Swapping side chains on a minibinder for a bacterial thioesterase

The target is a putative 4-hydroxybenzoyl-CoA thioesterase from bacteria.

Target sequence: MMLSNTLKRRVEWGDCDPAGIVFNPQFFRWFDHGTSMLYEAAGWPKQEMLAKFGAAGCPLVDTRATFKAPCSYGDDIEITTEVAEVKDRSFDIRHTLTKNGKVCVEGVETRVWTVKDPERGLKSAPIPEELVRRFRAE

Starting binder sequence: GESIDDFLDRYADRLIPIIRRYYGRMLAAYNPDFDEDTYEAWARQWLEYFKRFLQSQHGGGYDVEFRQVDDNSFEIAVRFKDDDDD

A model of the two together, with the target as the first chain:
């Protein structure tokens, strides 16, 4: 069973265009926040996680979202963010946004674990074993 | 990275019809005075907001694909280009 976290929120005017409809790019920001909370569920806020494991970062390299129903001001939504796959140097995260039990948006993103290269660059690196166990909920 | 004008030129014609279909009923019901010029300005802001999100994720380039899934749904896929990958 993979690590997961669920956020509940109400759509506010700040999330919306003047017509009260959520802009689709906002869902990517909410998913990015969901990923941050998934790191906290693994044990650490992102900045602490990176420092603990000596990482330069875990940048986003691929993201995709399928929009099945729009959201508007005042909607109560749930966003479930979960580890979908853990590889040697990368991991996939899945997002599911629901309103009244109905899936409105599905997302998948891929991130790469990176360290600083001593010669001024960034490079991929194996995900630390302790973090892999946390992502796998072991 | 890509200027906002270049981004709009590349993606607006592909995205606007999809968003219009996806949002059409909600926009009309929410604001019956919403006309084509206002809708186009809204869609350009949408793309500008999206471009800023993309830039916040990666310092290099990116490719965006928009795909109509069915009458009421669509997909956005983004691949971020590695500056060192050729």

Every structure here, and every verdict on whether a swap helps, harms or leaves binding alone, comes from computation rather than measurement.

Trial 1 applies p.Trp42Arg + p.Asn72Asp + p.Val78Tyr to the starting binder, which is the initial template. Trp42, in the second helix, hydrogen-bonds to target Asp17 and rests on target Phe23. Loop residue Asn72 grazes target Phe67 and Lys68, and Val78, in the second strand, lies against target Thr63. The set is predicted to be damaging and is dropped. Arg42 forms a salt bridge with target Asp17 but leaves Phe23, Asp72 stays peripheral, and Tyr78 reaches target Phe28. Weakened contacts from binder Tyr22, Tyr23 and Trp46 may outweigh these gains.

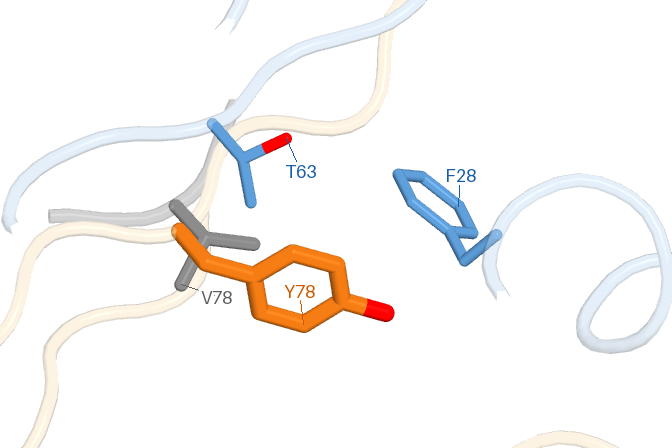
The p.Val78Tyr swap beside target Phe28 and Thr63, with the old side chain gray, the new one orange and target residues blue. Only one of the repeated predictions is pictured each time, with dashes for its possible hydrogen bonds; the text goes by what most predictions agree on, which may be fewer bonds.

Trial 2 is p.Leu27Gln + p.Phe74Val. Loop residue Leu27 touches target Ile21, while strand residue Phe74 lies against target Asn24 and Phe67 and pairs its backbone with the latter. The predicted effect is damaging, so the template stands. Gln27 finds no lasting partner, and Val74 keeps target Phe67 but loses Asn24. A polar side chain probably suits the greasy target isoleucine less well than leucine does.

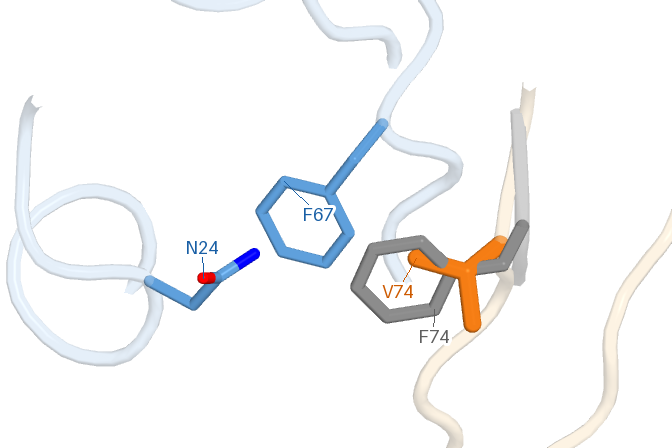
The p.Phe74Val swap with target Asn24 and Phe67.

Trial 3, p.Phe74Asp + p.Ala77Leu, replaces the same phenylalanine along with strand residue Ala77, which touches target Arg64. This pair is predicted to be damaging and is discarded. Leu77 still meets target Arg64, but Asp74 retains only its backbone hydrogen bond. A small, charged side chain is likely a poor cover for the ring of target Phe67.

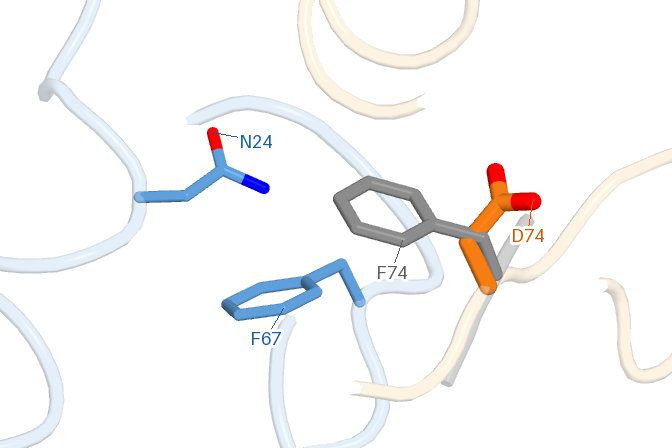
The p.Phe74Asp swap with target Asn24 and Phe67.

Trial 4 combines p.Tyr22Asn + p.Phe74Ile. Tyr22, in the first helix, sits on target Phe67, Ala69 and Pro70 and hydrogen-bonds to the Ala69 backbone, close to where binder Phe74 meets the target. The swaps are predicted to be tolerated, but without a gain they are not kept. Asn22 loses steady contact, while Ile74 holds on to target Phe67. Fresh contacts elsewhere, including binder Ile19 against target Phe23 and Asn24, may compensate.

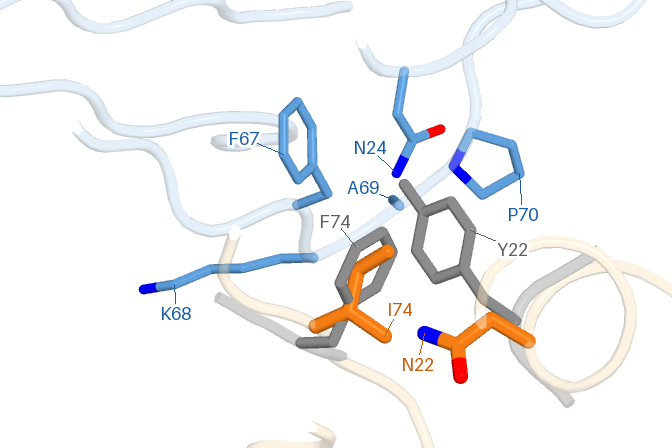
The p.Phe74Ile + p.Tyr22Asn swaps with target Asn24, Phe67, Lys68, Ala69 and Pro70.

Trial 5 makes p.Phe74His + p.Val78Ser in the strand, at the residues facing target Phe67 and Thr63, respectively. Prediction marks the pair as damaging, and it is set aside. His74 stays on target Phe67 and adds a hydrogen bond to Asn24. Ser78 preserves its backbone pairing but no longer packs against target Thr63. That lost packing is a plausible cost, since serine is smaller than valine and less inclined to form a strand.

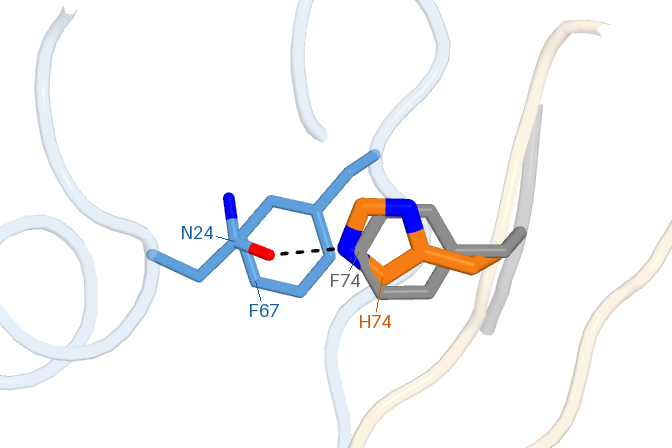
The p.Phe74His swap with target Asn24 and Phe67.

Trial 6 introduces p.Asn72Tyr + p.Phe80Trp. Asn72 only skims the target, whereas Phe80, farther along the binder's strand, covers target Leu60 and Val61 and pairs with the Val61 backbone. The result is predicted to be tolerated, and the template does not change. Tyr72 remains marginal, and Trp80 extends to target Thr63. There seems to be room for a larger ring, but little reward for it.

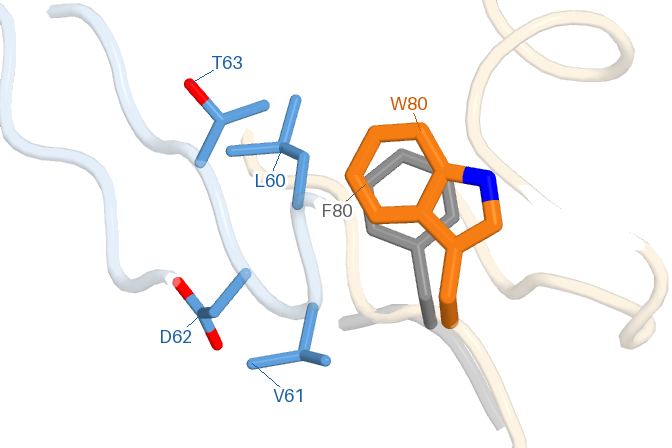
The p.Phe80Trp swap with target Leu60, Val61, Asp62 and Thr63.

Trial 7 tests p.Tyr49Pro + p.Ser73Phe. From the second helix, Tyr49 contacts target Phe23, Pro25 and Arg29, hydrogen-bonding to the arginine, and strand residue Ser73 touches target Lys68. A damaging effect is predicted, so neither is retained. Phe73 still meets target Lys68, but Pro49 hardly reaches Arg29, and binder Trp46 slips off target Asn24 and Pro25. Proline lacks both the aromatic ring and a backbone amide hydrogen, so it probably costs packing and strains the helix.

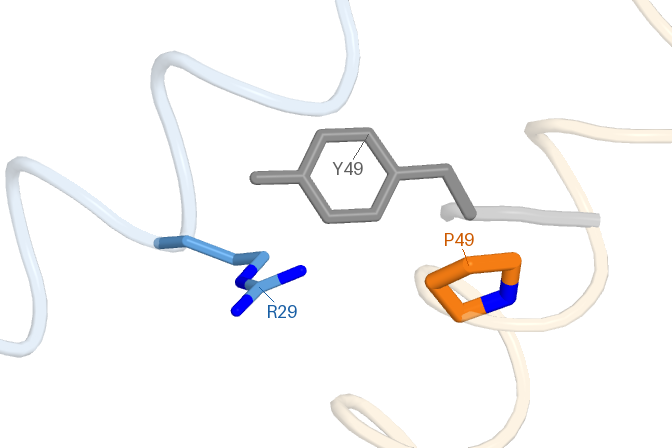
The p.Tyr49Pro swap near target Arg29, with the old binder laid onto the new pose.

Trial 8 is p.Tyr30Leu + p.Phe80Leu, replacing a loop residue that touches target Ala19 and the ring over target Leu60 and Val61. Together they are predicted to be damaging and are dropped. Leu30 meets target Ile21 instead, and Leu80 keeps Val61 but loses Leu60. Smaller side chains at both ends of the interface may cover too little, though their shares cannot be separated.

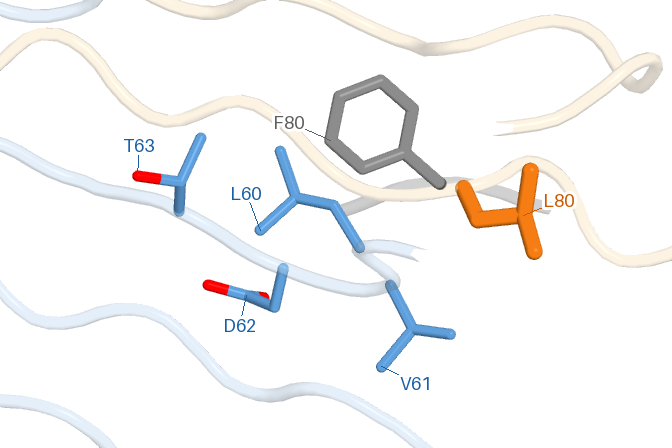
The p.Phe80Leu swap with target Leu60, Val61, Asp62 and Thr63.

Trial 9 brings p.Phe50Leu + p.Ala77Ser. Phe50, in the second helix, presses on target Pro25 and Phe28, and Ala77 touches target Arg64. This pair is predicted to be advantageous and enters the template. Leu50 keeps the same partners, while Ser77 only brushes target Thr63 and Arg64. The contacts do not explain the gain, although leucine, which favors helices, may fit the space more comfortably.

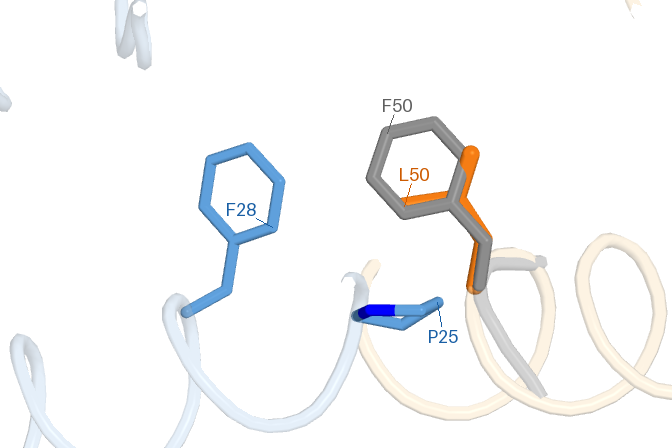
The p.Phe50Leu swap with target Pro25 and Phe28.

Trial 10 applies p.Asn72Pro + p.Glu75Phe. Asn72 lies at the fringe, while strand residue Glu75 now forms a salt bridge with target Arg64 and a hydrogen bond to target Thr66. The prediction is strongly damaging, and the pair is rejected. Pro72 makes no steady contact, and Phe75 leans on target Arg64 without either polar bond. The ring may be ill suited to this polar spot, or proline may distort the approach to the strand.

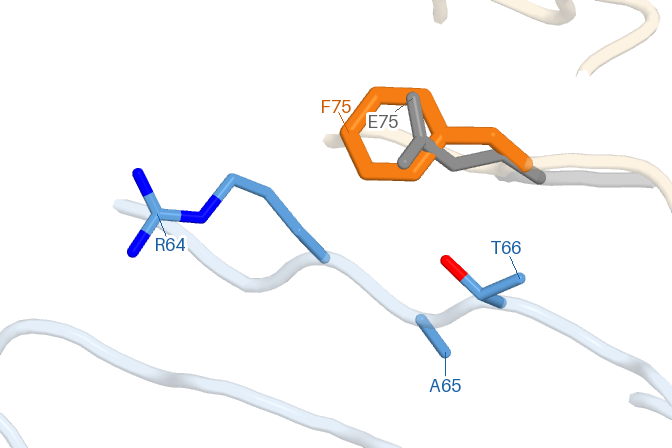
The p.Glu75Phe swap with target Arg64, Ala65 and Thr66.

Trial 11 pairs p.Met26His + p.Gly59Pro. Met26, in the first helix, touches target Ile21 and Pro70, and loop residue Gly59 has no regular partner. The predicted outcome is advantageous, so both join the template. His26 lies against target Ala69 and Pro70, and binder Tyr23 trades a hydrogen bond to target Asn24 for one to Asp17. Pro59 stays off the target but could stiffen its loop. Either swap might be responsible.

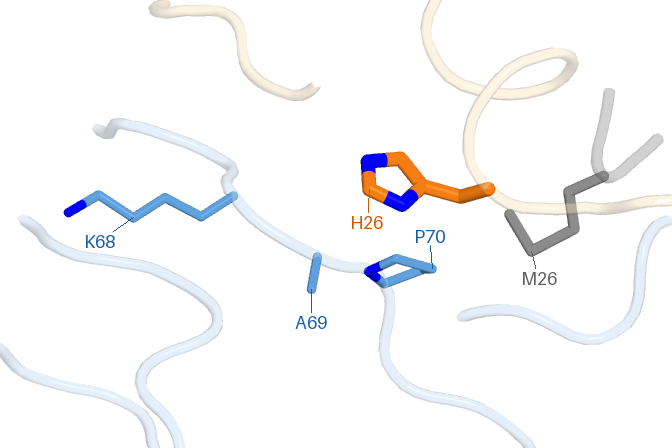
The p.Met26His swap near target Lys68, Ala69 and Pro70, with the old binder laid onto the new pose.

Trial 12 makes p.Gln57Glu + p.Phe74Asn. Gln57, in the second helix, touches target Leu60, and Phe74 still sits on target Asn24 and Phe67. These are predicted to be tolerated and are not adopted. Glu57 keeps its contact but brings negative charge near target Asp32. Asn74 stays against target Phe67 and hydrogen-bonds to Asn24, which may make up for the missing ring.

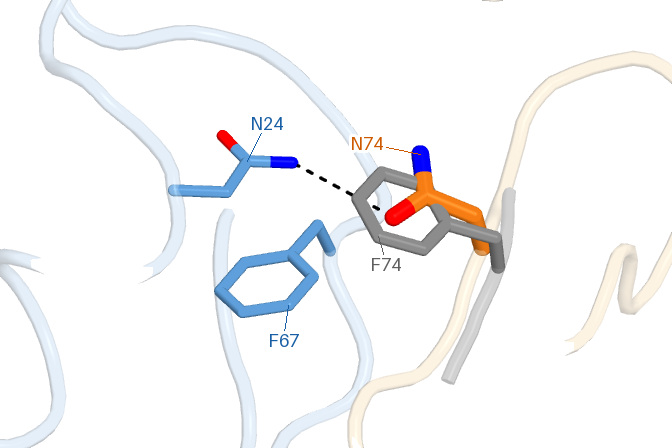
The p.Phe74Asn swap with target Asn24 and Phe67.

Trial 13, p.Tyr49Phe + p.Phe80Leu, removes the hydroxyl from the tyrosine bonded to target Arg29 and the ring over target Leu60 and Val61. Prediction finds the pair tolerated, leaving the template as it is. Phe49 loses the hydrogen bond but keeps its packing and adds target Gln26, while Leu80 again gives up target Leu60. At binder position 49, the ring appears to matter more than the hydroxyl.

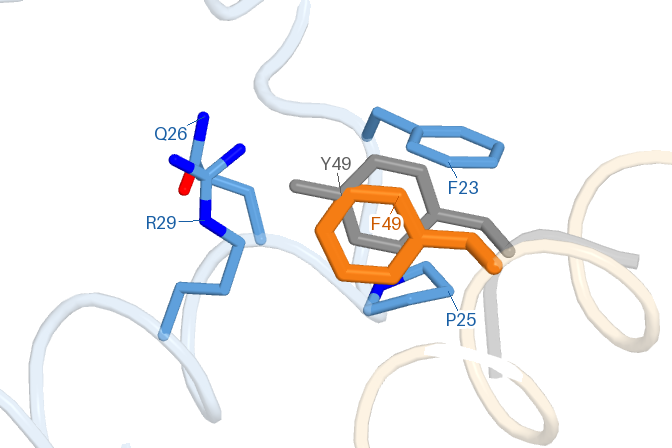
The p.Tyr49Phe swap with target Phe23, Pro25, Gln26 and Arg29.

Trial 14 uses p.Trp46Glu + p.Tyr49Phe. Trp46 covers target Phe23, Asn24 and Pro25, a helical turn from Tyr49 and its bond to target Arg29. The combination is predicted to be tolerated but is not carried forward. Phe49 packs as it did in trial 13. Glu46 keeps the tryptophan's partners and hydrogen-bonds to both the side chain and backbone of target Asn24, perhaps repaying the loss of nonpolar surface.

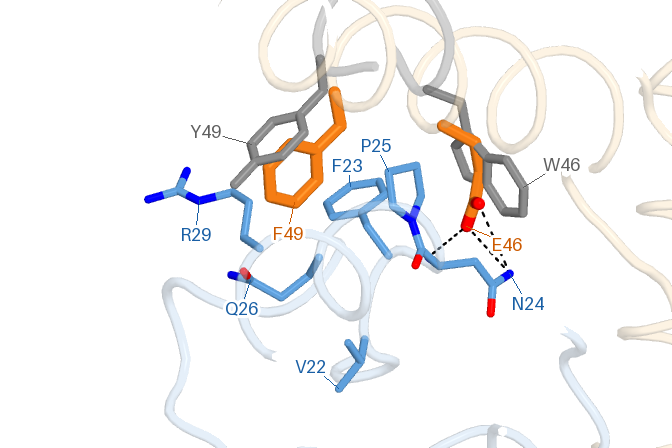
The p.Tyr49Phe + p.Trp46Glu swaps along target Val22 to Gln26 and Arg29.

Trial 15 changes the second helix with p.Trp42Gln + p.Tyr49Phe + p.Leu54Phe. By now Trp42 only grazes target Pro18, Tyr49 retains its contacts around target Arg29, and Leu54 has no steady partner. The set is predicted to be advantageous and becomes the template. Gln42 hydrogen-bonds to target Asp17, Phe49 preserves its packing, and Phe54 reaches target Phe28 and Thr63. Since p.Tyr49Phe brought no gain in earlier pairs, the benefit plausibly comes from putting the other two underused positions to work.

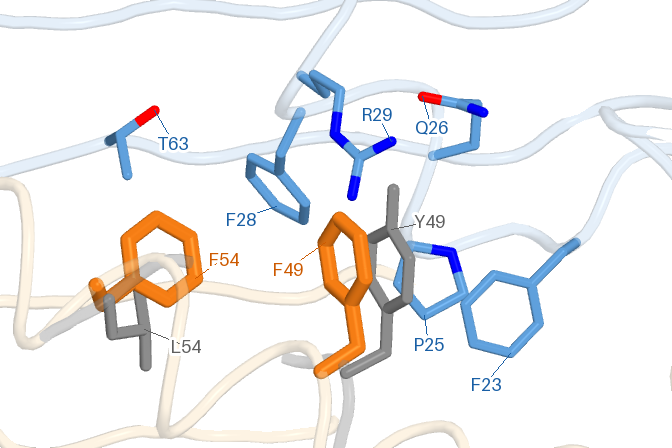
The p.Tyr49Phe + p.Leu54Phe swaps with target Phe23, Pro25, Gln26, Phe28, Arg29 and Thr63.

Trial 16 is p.Trp46Glu + p.Ser73Thr + p.Phe80Leu. Trp46 covers target Phe23 through Pro25, Ser73 touches target Lys68, and Phe80 now spans target Leu60 through Asp62. The swaps are predicted to be damaging and are discarded. Glu46 bonds to target Asn24, though not to its backbone this time, Thr73 keeps Lys68, and Leu80 loses Asp62. The first and third swaps each appeared in a tolerated pair, so small losses may be adding up, or the altered template may suit them less.

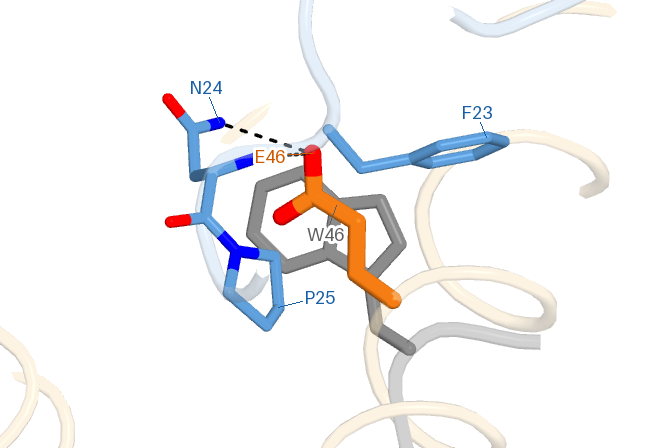
The p.Trp46Glu swap with target Phe23, Asn24 and Pro25.

Trial 17 tests p.Lys51Tyr + p.Ser73Thr + p.Glu75Arg. Helix residue Lys51 has no lasting contact, Ser73 meets target Lys68, and Glu75 bonds to target Arg64 and Thr66. The set is predicted to be tolerated, and the template stays. Tyr51 remains uninvolved and Thr73 keeps its partner. Arg75 puts like charge beside target Arg64 yet still hydrogen-bonds to Thr66. The salt bridge thus looks dispensable, suggesting that trial 10 suffered more from the proline or the lost bond to target Thr66.

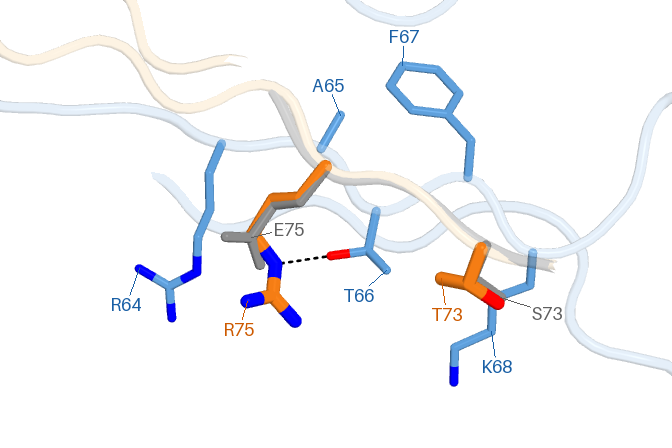
The p.Glu75Arg + p.Ser73Thr swaps along target Arg64 to Lys68.

Trial 18 applies p.Asp35Pro + p.Val69Leu, in a loop and in the first strand, where neither residue steadily touches the target. Both together are predicted to be tolerated, and they are not kept. Pro35 stays clear and Leu69 just brushes target Thr66, so they probably lie too far out to matter much.

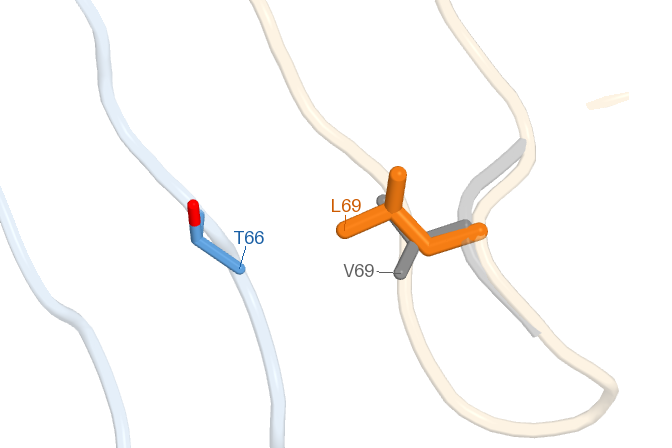
The p.Val69Leu swap near target Thr66.

The best design is the template from trial 15, carrying p.Met26His + p.Trp42Gln + p.Tyr49Phe + p.Phe50Leu + p.Leu54Phe + p.Gly59Pro + p.Ala77Ser. It is predicted to bind far better than the starting binder, with a confidently modelled interface.

Final binder sequence: GESIDDFLDRYADRLIPIIRRYYGRHLAAYNPDFDEDTYEAQARQWLEFLKRFFQSQHPGGYDVEFRQVDDNSFEISVRFKDDDDD

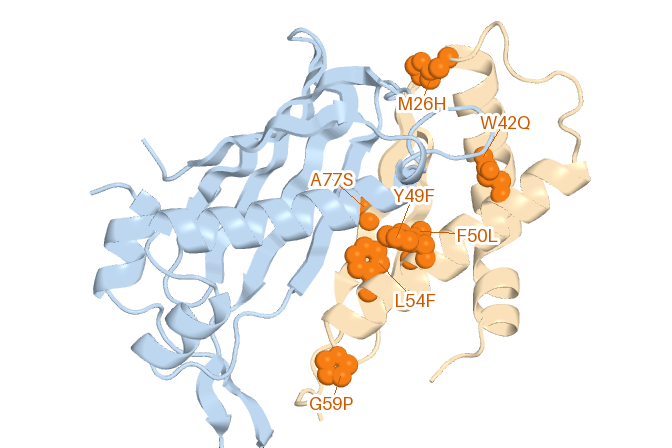
The whole final complex, with the target pale blue, the binder pale orange and side chains that differ from the start shown as orange spheres.

For this target, the predictions favor a binder strand whose positions 74, 76, 78 and 80 pair their backbones with target Phe67, Ala65, Thr63 and Val61. Position 74 can take phenylalanine, isoleucine or asparagine, position 76 holds isoleucine throughout, and valine at 78 and an aromatic ring at 80 are the safest choices. Position 75 does best with a polar side chain able to bond to target Thr66.

Beside the strand, the predictions favor a largely nonpolar helix face, with binder Trp46, Phe49, Leu50, Phe53 and Phe54 covering target Phe23, Pro25, Phe28 and Arg29. Binder Gln42 and Tyr23 supply hydrogen bonds to target Asp17, binder His26 and the replaceable Tyr22 rest on target Ala69 and Pro70, and binder Leu27 and Tyr30 cover target Ile21 and Ala19. The choices to avoid, each seen only alongside other swaps, are proline at binder position 49, proline at 72 with phenylalanine at 75, aspartate at 74, glutamine at 27, and the loss of several aromatic rings at once.